Mutating a nanobody against a bacterial HTH cro/C1-type domain-containing protein

The surface this nanobody covers on its target, a bacterial HTH cro/C1-type domain-containing protein, is built mostly from helices, with short loops between them. It mixes exposed hydrophobic side chains with acidic and basic ones. Every structure and every effect on binding described here is computed, not measured.

Target sequence: MRKTKETHTFDFRPLGLAIREARERAGLSRNDLGDKVFYGERHIADIENTGSHPSFQLFHDLVTMFNISVDEYFYPEKKIAKSTTRRQIETSLDLLSDSELKIIQGTIDGILNSRESKK

Starting nanobody: QVQLQESGGGLVQAGGSLRLSCAASGSGLRYYMFGWYRQAPGKEREQVAGIFADGSTRYADSVKGRFTISRDNDTVYLQMNSLKPEDTAVYYCAAWLPGVLLRRRPYDYWGQGTQVTVSS

The two are predicted to dock like this:
């Protein structure tokens, strides 16, 4: 029986996609993001599209600037204190007025009420 | 809504120092990242220094070791030492907030600029 060779490399593609989505949500081109982190557009594209591993410094800069939860990708089976979505929601809420927050409250109420109908 | 006002520009001799200030106002400023950009006549605007929300800093190679960005509450500073004639430009403070959920919104705010002139 032939033994297959195993390779263990960290799959950066999910983090690369999270970075791409965050950049697009921010309205930044790859040139714009590269300028803000002092890297070239091609390097940003390689990280986002092919899962090329960034340097640790660039990785730190990208995940902290976009509030990306790294635990979500390193420990997917563990309970995460705050997901990327939760981090971004919390920051966004601090930017809203009281009247805008009432709209958010209505959405939350609607979601919770929907659970009572066991959809 | 972020408003930025630069100050501290002027004329300085090569080898000298200047300290630029950027007074920021608006809501949610603690989440914003700040940067200093410069634009010389006929050149593209370039970022020379950035400060992230966690206080970490980054610099363009052309200014490393000479420029220091720092932040004290809602005021951002650029300490410029060992100035060279090629540092002559209009310097702009910029703020941006990329880590929010909202889909399409302005993420860059700019001051009106302050002139720095370095004579030889």
């Amino acid at each position: 029986m032939r033994k297959t060779k195993e390779t263990h490399t960290f799959d950066f593609r999910p983090l690369g996609l999270a970075i791409r989505e965050a950049r697009e949500r921010a309205g930044l081109s790859r040139n714009d993001l590269g300028d803000k982190v002092f890297y070239g557009e091609r390097h940003i594209a390689d990280i986002e599209n092919t899962g090329s591993h960034p340097s640790f410094q660039l990785f730190h800069d990208l995940v902290t600037m976009f509030n990306i939860s790294v635990d979500e990708y390193f420990y997917p089976e563990k309970k995460i204190a705050k997901s990327t979505t939760r981090r971004q929601i919390e920051t966004s809420l601090d930017l809203l007025s009281d009247s805008e927050l009432k709209i958010i409250q209505g959405t939350i109420d609607g979601i919770l009420n929907s659970r009572e109908s066991k959809k | 809504q972020v408003q930025l006002q630069e100050s501290g520009g002027g004329l300085v001799q090569a080898g000298g120092s200047l300290r630029l200030s950027c007074a920021a106002s608006g809501s949610g400023l603690r989440y914003y990242m700040f940067g200093w950009y410069r634009q010389a006549p006929g050149k593209e605007r370039e970022q020379v220094a950035g400060i992230f929300a966690d206080g970490s800093t980054r610099y363009a190679d052309s200014v490393k070791g000479r420029f220091t960005i720092s932040r004290d509450n809602d005021t951002v500073y650029l300490q410029m030492n060992s100035l060279k004639p090629e540092d002559t430009a209009v310097y702009y403070c910029a703020a941006w907030l990329p880590g929010v959920l909202l889909r399409r919104r302005p993420y860059d705010y700019w001051g009106q600029g302050t002139q720095v002139t370095v004579s030889s």

Residues are numbered sequentially along each chain, not by an antibody scheme. The binder uses all three of its binding loops. In CDR1, R30 and Y31 meet target D94. In CDR2, F52 lies against target D61 and M65, and R58 forms a salt bridge with that same aspartate. CDR3 spreads across target R25, K36, F66 and the helix from Q88 to L95. Each round mutates the parent, meaning the best design so far.

Round 1 tries Y59H in CDR2, where the tyrosine only grazes target F38. Predicted binding is unchanged, and the parent stays. Histidine makes the same glancing contact, suggesting that neither ring contributes much.

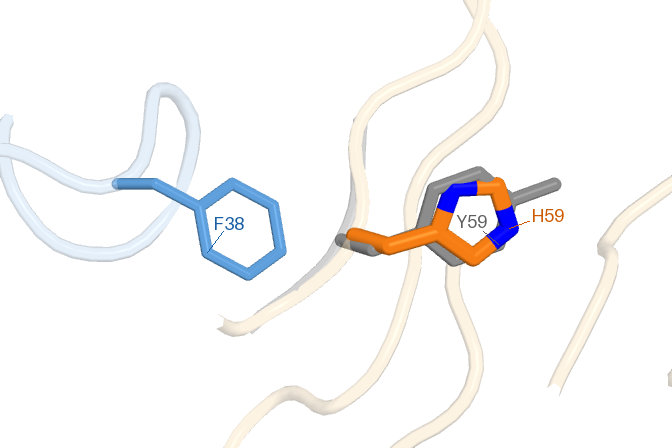
Y59H beside target F38, with the old side chain gray, the new one orange and target residues blue, as in all close-ups. Each close-up shows one of several predicted models, with close polar atoms joined by dashes; the text counts only contacts that most of the models share.

Round 2 makes L101V+Y107N in CDR3. L101 rests on target Q88 and I89 and hydrogen-bonds through its backbone to S92, while Y107 touches target A26 and bonds to the R25 backbone. The pair is predicted to be harmless but is not kept. V101 only brushes target R25 and S92, and N107 has no steady partner, so the original contacts seem dispensable.

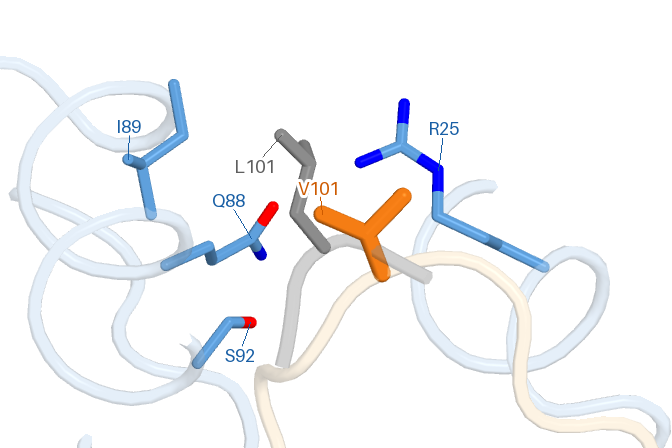
L101V with target R25, Q88, I89 and S92.

Round 3, F52G+P98N, replaces the phenylalanine lying on target D61 and M65 and the proline lying on target M65 and F66. Computed binding holds level, so the parent remains. G52 makes no lasting contact, while N98 still meets target M65. The contacts do not explain why losing a whole ring costs so little.

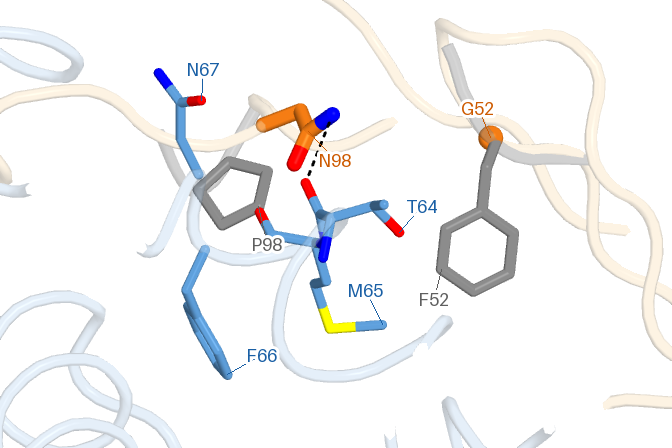
P98N and F52G with target T64, M65, F66 and N67, the old binder overlaid on the new pose.

Round 4 combines F52Y+L97G+P98I+L101N. The old side chains cover target D61, M65, F66, Q88, I89 and L95. Predicted binding is far weaker. The variant cannot be placed reliably on the target. Altering so many hydrophobic contacts, and perhaps the shape of CDR3, may be responsible, but no single mutation can be blamed.

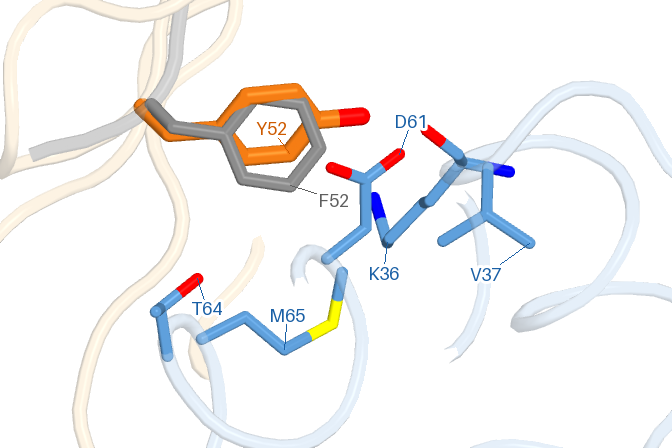
F52Y with target K36, V37, D61, T64 and M65, the variant overlaid on the parent's pose.

Round 5 introduces S27W+W96Q+R103W+R105L. W96 leans on target K36, S27 skims target L95, R103 skims target E24 and R25, and R105 has no steady partner. The set is computed to be highly unfavorable, and no trustworthy pose emerges. Losing the ring at 96 is one plausible cause, and trading two charged residues for hydrophobic ones is another.

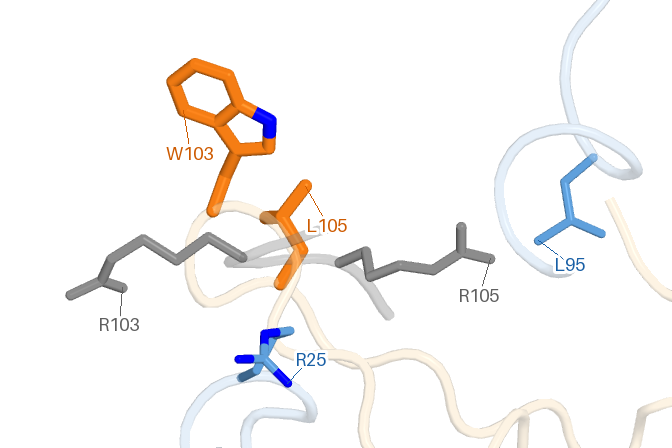
R103W and R105L with target R25 and L95, the variant overlaid on the parent's pose.

Round 6 tests R58G+L102F. R58 pairs with target D61 and lies along F38 and Q57, whereas L102 hardly reaches target R25. Computed binding goes down, and the binder's placement becomes uncertain. The arginine is the likelier loss, since glycine supplies neither its charge nor its long contact surface, though the two mutations are not separated.

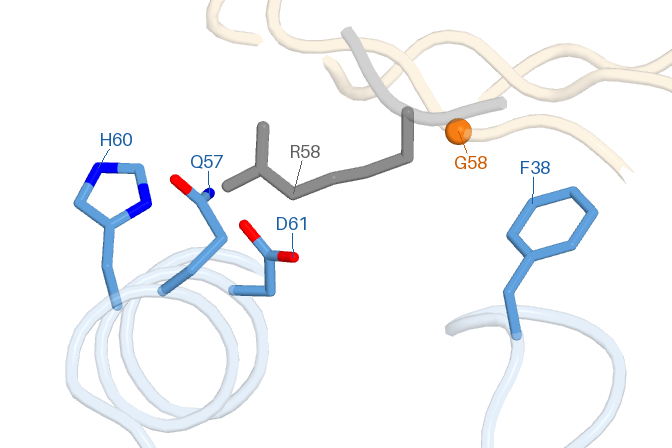
R58G with target F38, Q57, H60 and D61.

Round 7 makes D54N+S56V+Y59F+Y107F. D54 hydrogen-bonds to target H60, and Y107 to the target R25 backbone. S56 and Y59 lightly touch target H60 and F38, respectively. Predicted binding is about the same, and nothing is carried forward. Both hydrogen bonds disappear, with N54 only brushing target H60 and T64, which suggests that neither bond is worth much.

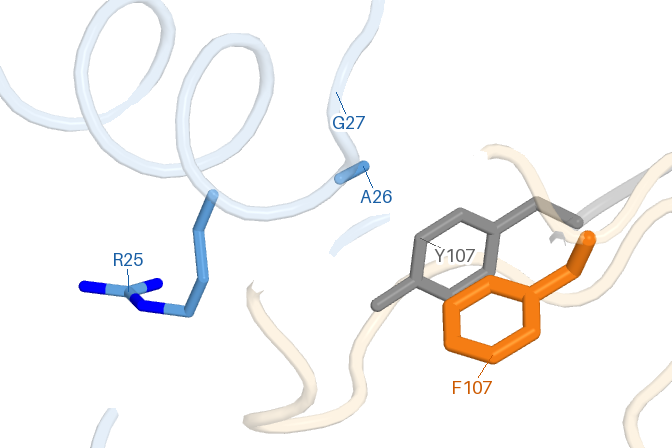
Y107F with target R25, A26 and G27.

Round 8, R103K, changes an arginine at the fringe of target E24 and R25. The swap is computed to be neutral, leaving the starting design as parent. K103 makes no steady contact, but it preserves the charge and probably has little to lose.

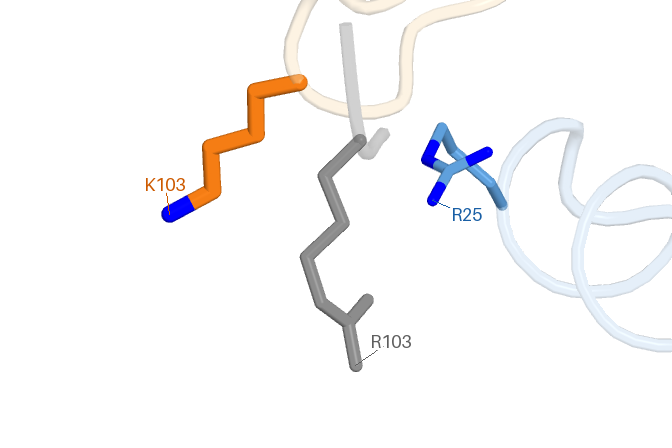
R103K beside target R25.

Round 9 tries D54T, replacing the aspartate bonded to target H60. Predicted binding is stronger, and this variant becomes the parent. T54 nestles against target H60 and T64. Elsewhere, binder S56 gains a hydrogen bond to target D61, binder Y37 gains one to target K36, and R58 reaches target V37. Threonine's methyl group may suit this spot. Removing a negative charge near target D61 could also help, although the set containing the uncharged N54 brought no gain.

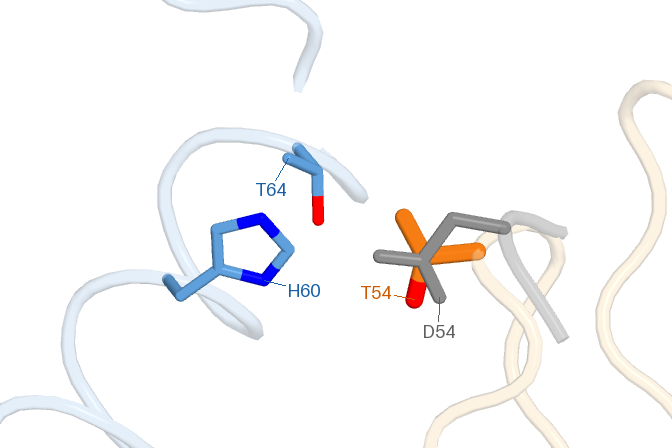
D54T with target H60 and T64.

Round 10 pairs G28N+L101P. Binder G28 scarcely meets target L95, and L101 sits on target Q88 and I89. Computed binding goes up, and both mutations join the parent. N28 and Y31 now press against target L95, while P101 only skirts target R25 and A26. Fuller CDR1 contact or a stiffer CDR3 could each account for the gain.

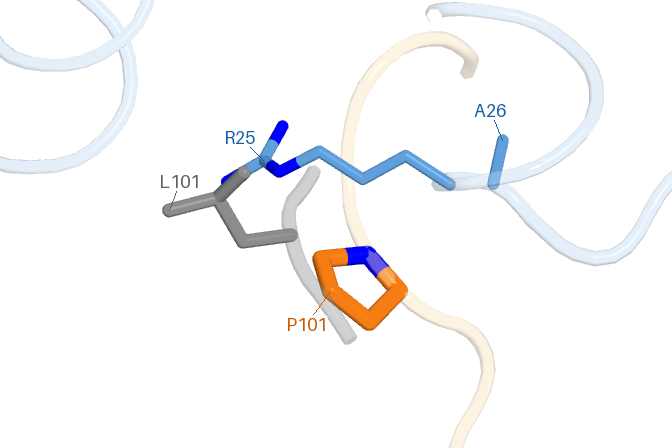
L101P with target R25 and A26, the old binder overlaid on the new pose.

Round 11 tests G99L at a glycine whose backbone, in this parent, bonds to target R25. The mutation is predicted to be harmless and is not adopted. L99 reaches target T91 and P98 regains target F66, but binder Y37 loses its bond to target D35 and R58 its packing against target Q57. Gains and losses may cancel.

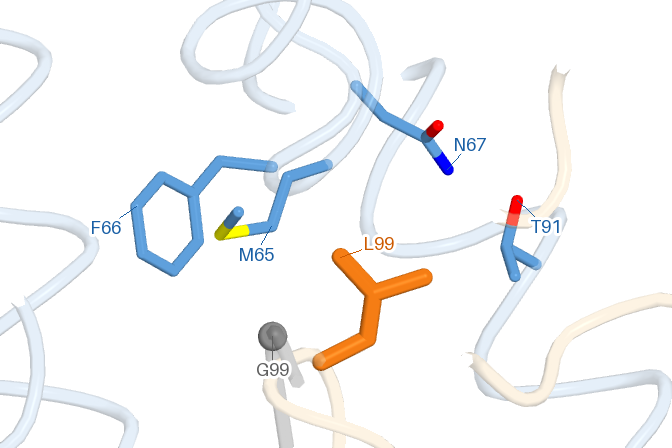
G99L with target M65, F66, N67 and T91.

Round 12 makes S56R+Y107I. S56 hydrogen-bonds to target Q57 and D61, and Y107 now lies across target L28, D32 and K36. The variant is expected to be a weaker binder. R56 forms a salt bridge with target D61, but T54 comes away from target H60 and T64, and I107 finds no partner. The new ion pair apparently fails to repay the lost packing.

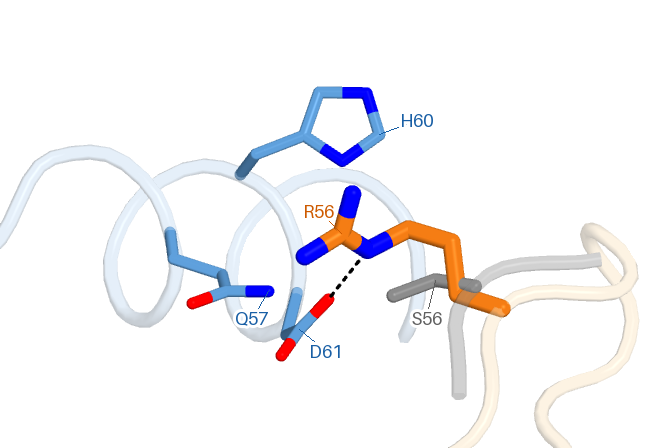
S56R with target Q57, H60 and D61.

Round 13 combines F52I+Y107F. F52 covers target V37, D61 and M65, and Y107 covers target L28, D32 and K36. Computed binding falls sharply. I52 keeps only target D61, while F107 keeps target L28 and K36. Since glycine at 52 was tolerated in an earlier pair, the trouble may be an awkward fit of the branched isoleucine, or a greater reliance on the ring in this parent. Y107F may also contribute.

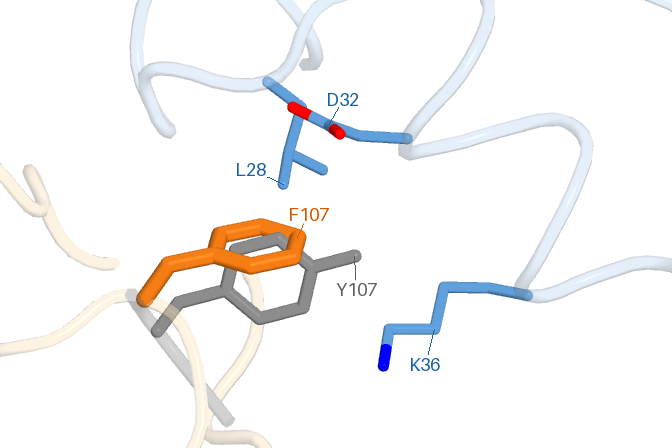
Y107F with target L28, D32 and K36.

Round 14 introduces R30N+F52H+S56Y+R58H. R30 and R58 form salt bridges with target D94 and D61, respectively, and F52 and S56 also gather around target D61. The set is predicted to be very harmful, with no dependable pose to inspect. Removing both salt bridges while remodelling the CDR2 face is a likely cause.

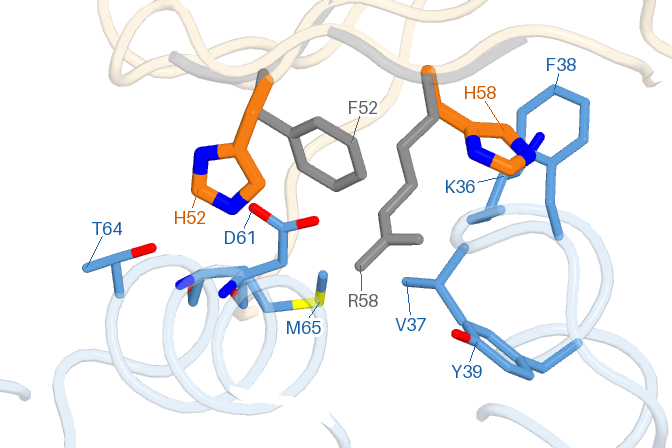
R58H and F52H with target K36, V37, F38, Y39, D61, T64 and M65, the variant overlaid on the parent's pose.

Round 15, W96F, shrinks a ring that touches target L28, K36 and M65. Predicted binding hardly moves, and the parent is retained. F96 gives up target M65 but holds the other two, so the smaller aromatic seems sufficient.

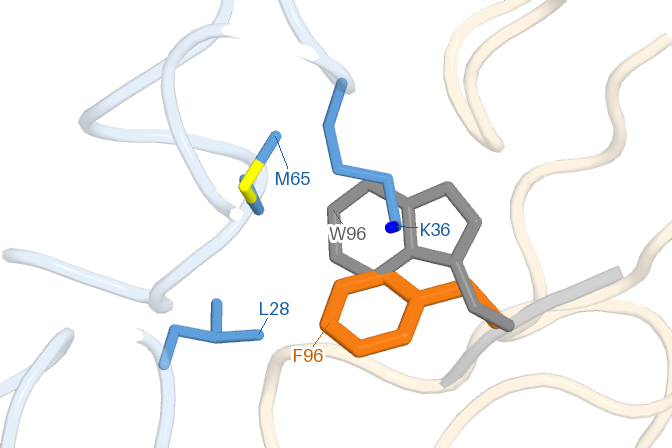
W96F with target L28, K36 and M65.

Round 16 makes W96F+G99L+R105H+Y107N. W96 and Y107 share target L28 and K36, the G99 backbone bonds to target R25, and R105 has no steady contact. The combination is computed to be favorable and becomes the parent. F96 stays on target L28 and K36, L99 fits against target F66 and T91, and N107 hydrogen-bonds to target K36, which loses its salt bridge with binder D108. H105 remains free. The backbones of binder L102 and R103 now bond to those of target R25 and A26. W96F and G99L were each neutral alone, so the gain may come from the other two mutations or from CDR3 settling as a whole.

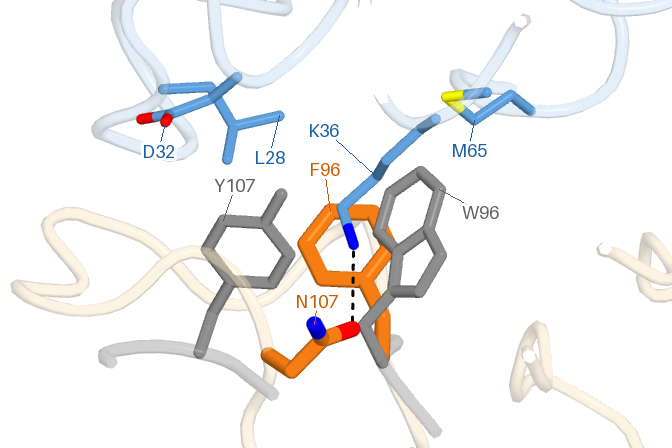
W96F and Y107N with target L28, D32, K36 and M65.

Round 17 tries T54V+F96V+L102Y+R103E. T54 touches target T64, F96 touches target L28 and K36, and L102 and R103 hold the target stretch from R25 to G27. Predicted binding is weaker. V54 and Y102 preserve the old contacts, but V96 no longer reaches target L28 and E103 loses its hold altogether. The smaller side chain at 96 and the reversed charge at 103 are therefore the likelier causes.

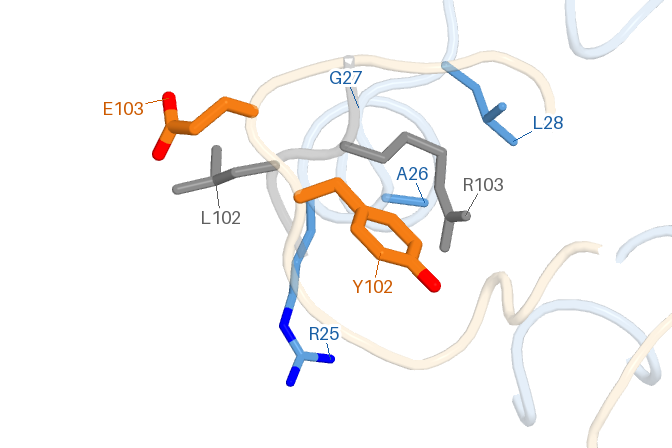
L102Y and R103E with target R25, A26, G27 and L28.

Round 18 pairs N28G+F52I. N28 rests on target L95 and bonds to the D94 backbone, while F52 spans target V37, D61 and M65. Computed binding drops. G28 is left just grazing target L95, and I52 again keeps only target D61. Both sites lose contact, so either could be responsible.

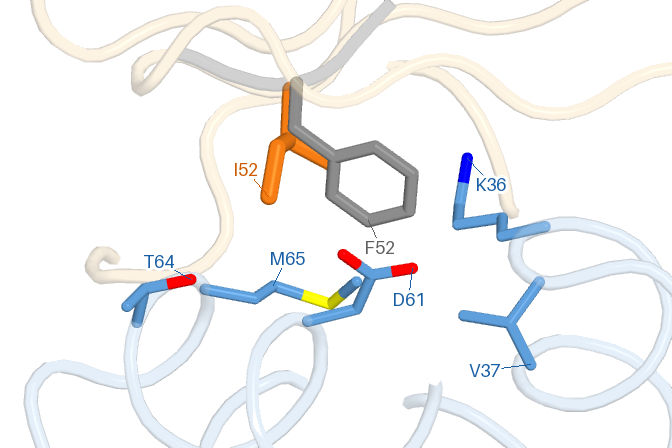
F52I with target K36, V37, D61, T64 and M65.

Round 19 tests L99K, replacing the leucine against target F66 and T91. The mutation is predicted to be harmful. K99 bonds to the backbone of target T64 and M65 and touches N67 and T91, but it leaves F66, and binder R103 loses its bonds to target A26. Glycine and leucine are both tolerated here, so lysine probably brings its own cost, by placing a charge beside a hydrophobic patch or shifting the loop.

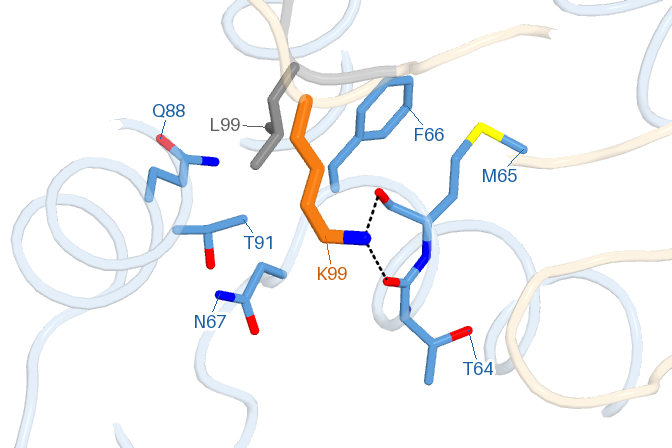
L99K with target T64, M65, F66, N67, Q88 and T91.

The best design is the parent from round 16, carrying G28N+D54T+W96F+G99L+L101P+R105H+Y107N. It is expected to be a far stronger binder than the starting nanobody.

Final sequence: QVQLQESGGGLVQAGGSLRLSCAASGSNLRYYMFGWYRQAPGKEREQVAGIFATGSTRYADSVKGRFTISRDNDTVYLQMNSLKPEDTAVYYCAAFLPLVPLRRHPNDYWGQGTQVTVSS

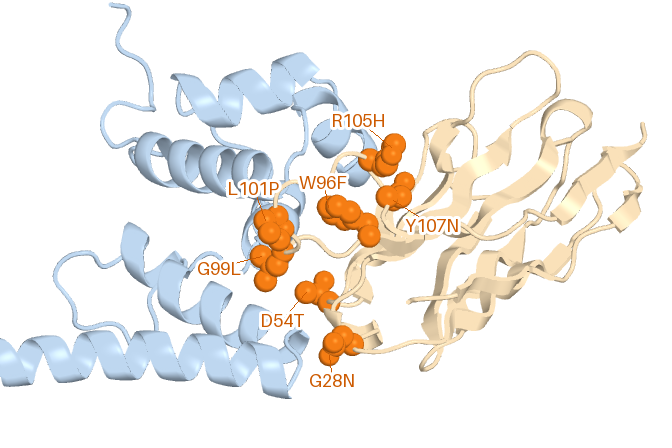
The whole final complex, with the target pale blue, the binder pale orange and side chains that differ from the start as orange spheres.

Against this target, the predictions favor a CDR2 that surrounds target D61, with arginine at 58 for the salt bridge, a small hydrogen-bonding serine at 56, and phenylalanine at 52 reaching target V37 and M65. Threonine at 54, against target T64, is the only mutation predicted to be helpful on its own. In CDR1, the favored design meets target D94 and L95 with N28, R30 and Y31. In CDR3, it places an aromatic ring at 96 against target L28 and K36, and nonpolar residues at 97 to 99 over target M65, F66, T91 and L95. The backbone at 102 and 103 pairs with target R25 and A26, and asparagine at 107 bonds to target K36. Binder positions 59 and 101 appear more forgiving.

The predictions disfavor lysine at 99 and, with less certainty because they came in combinations, isoleucine at 52, bulky residues at 56, loss of the arginine at 58, a nonaromatic residue at 96 and an acid at 103. They also caution against adding a salt bridge or hydrogen bond where it displaces neighbouring contacts.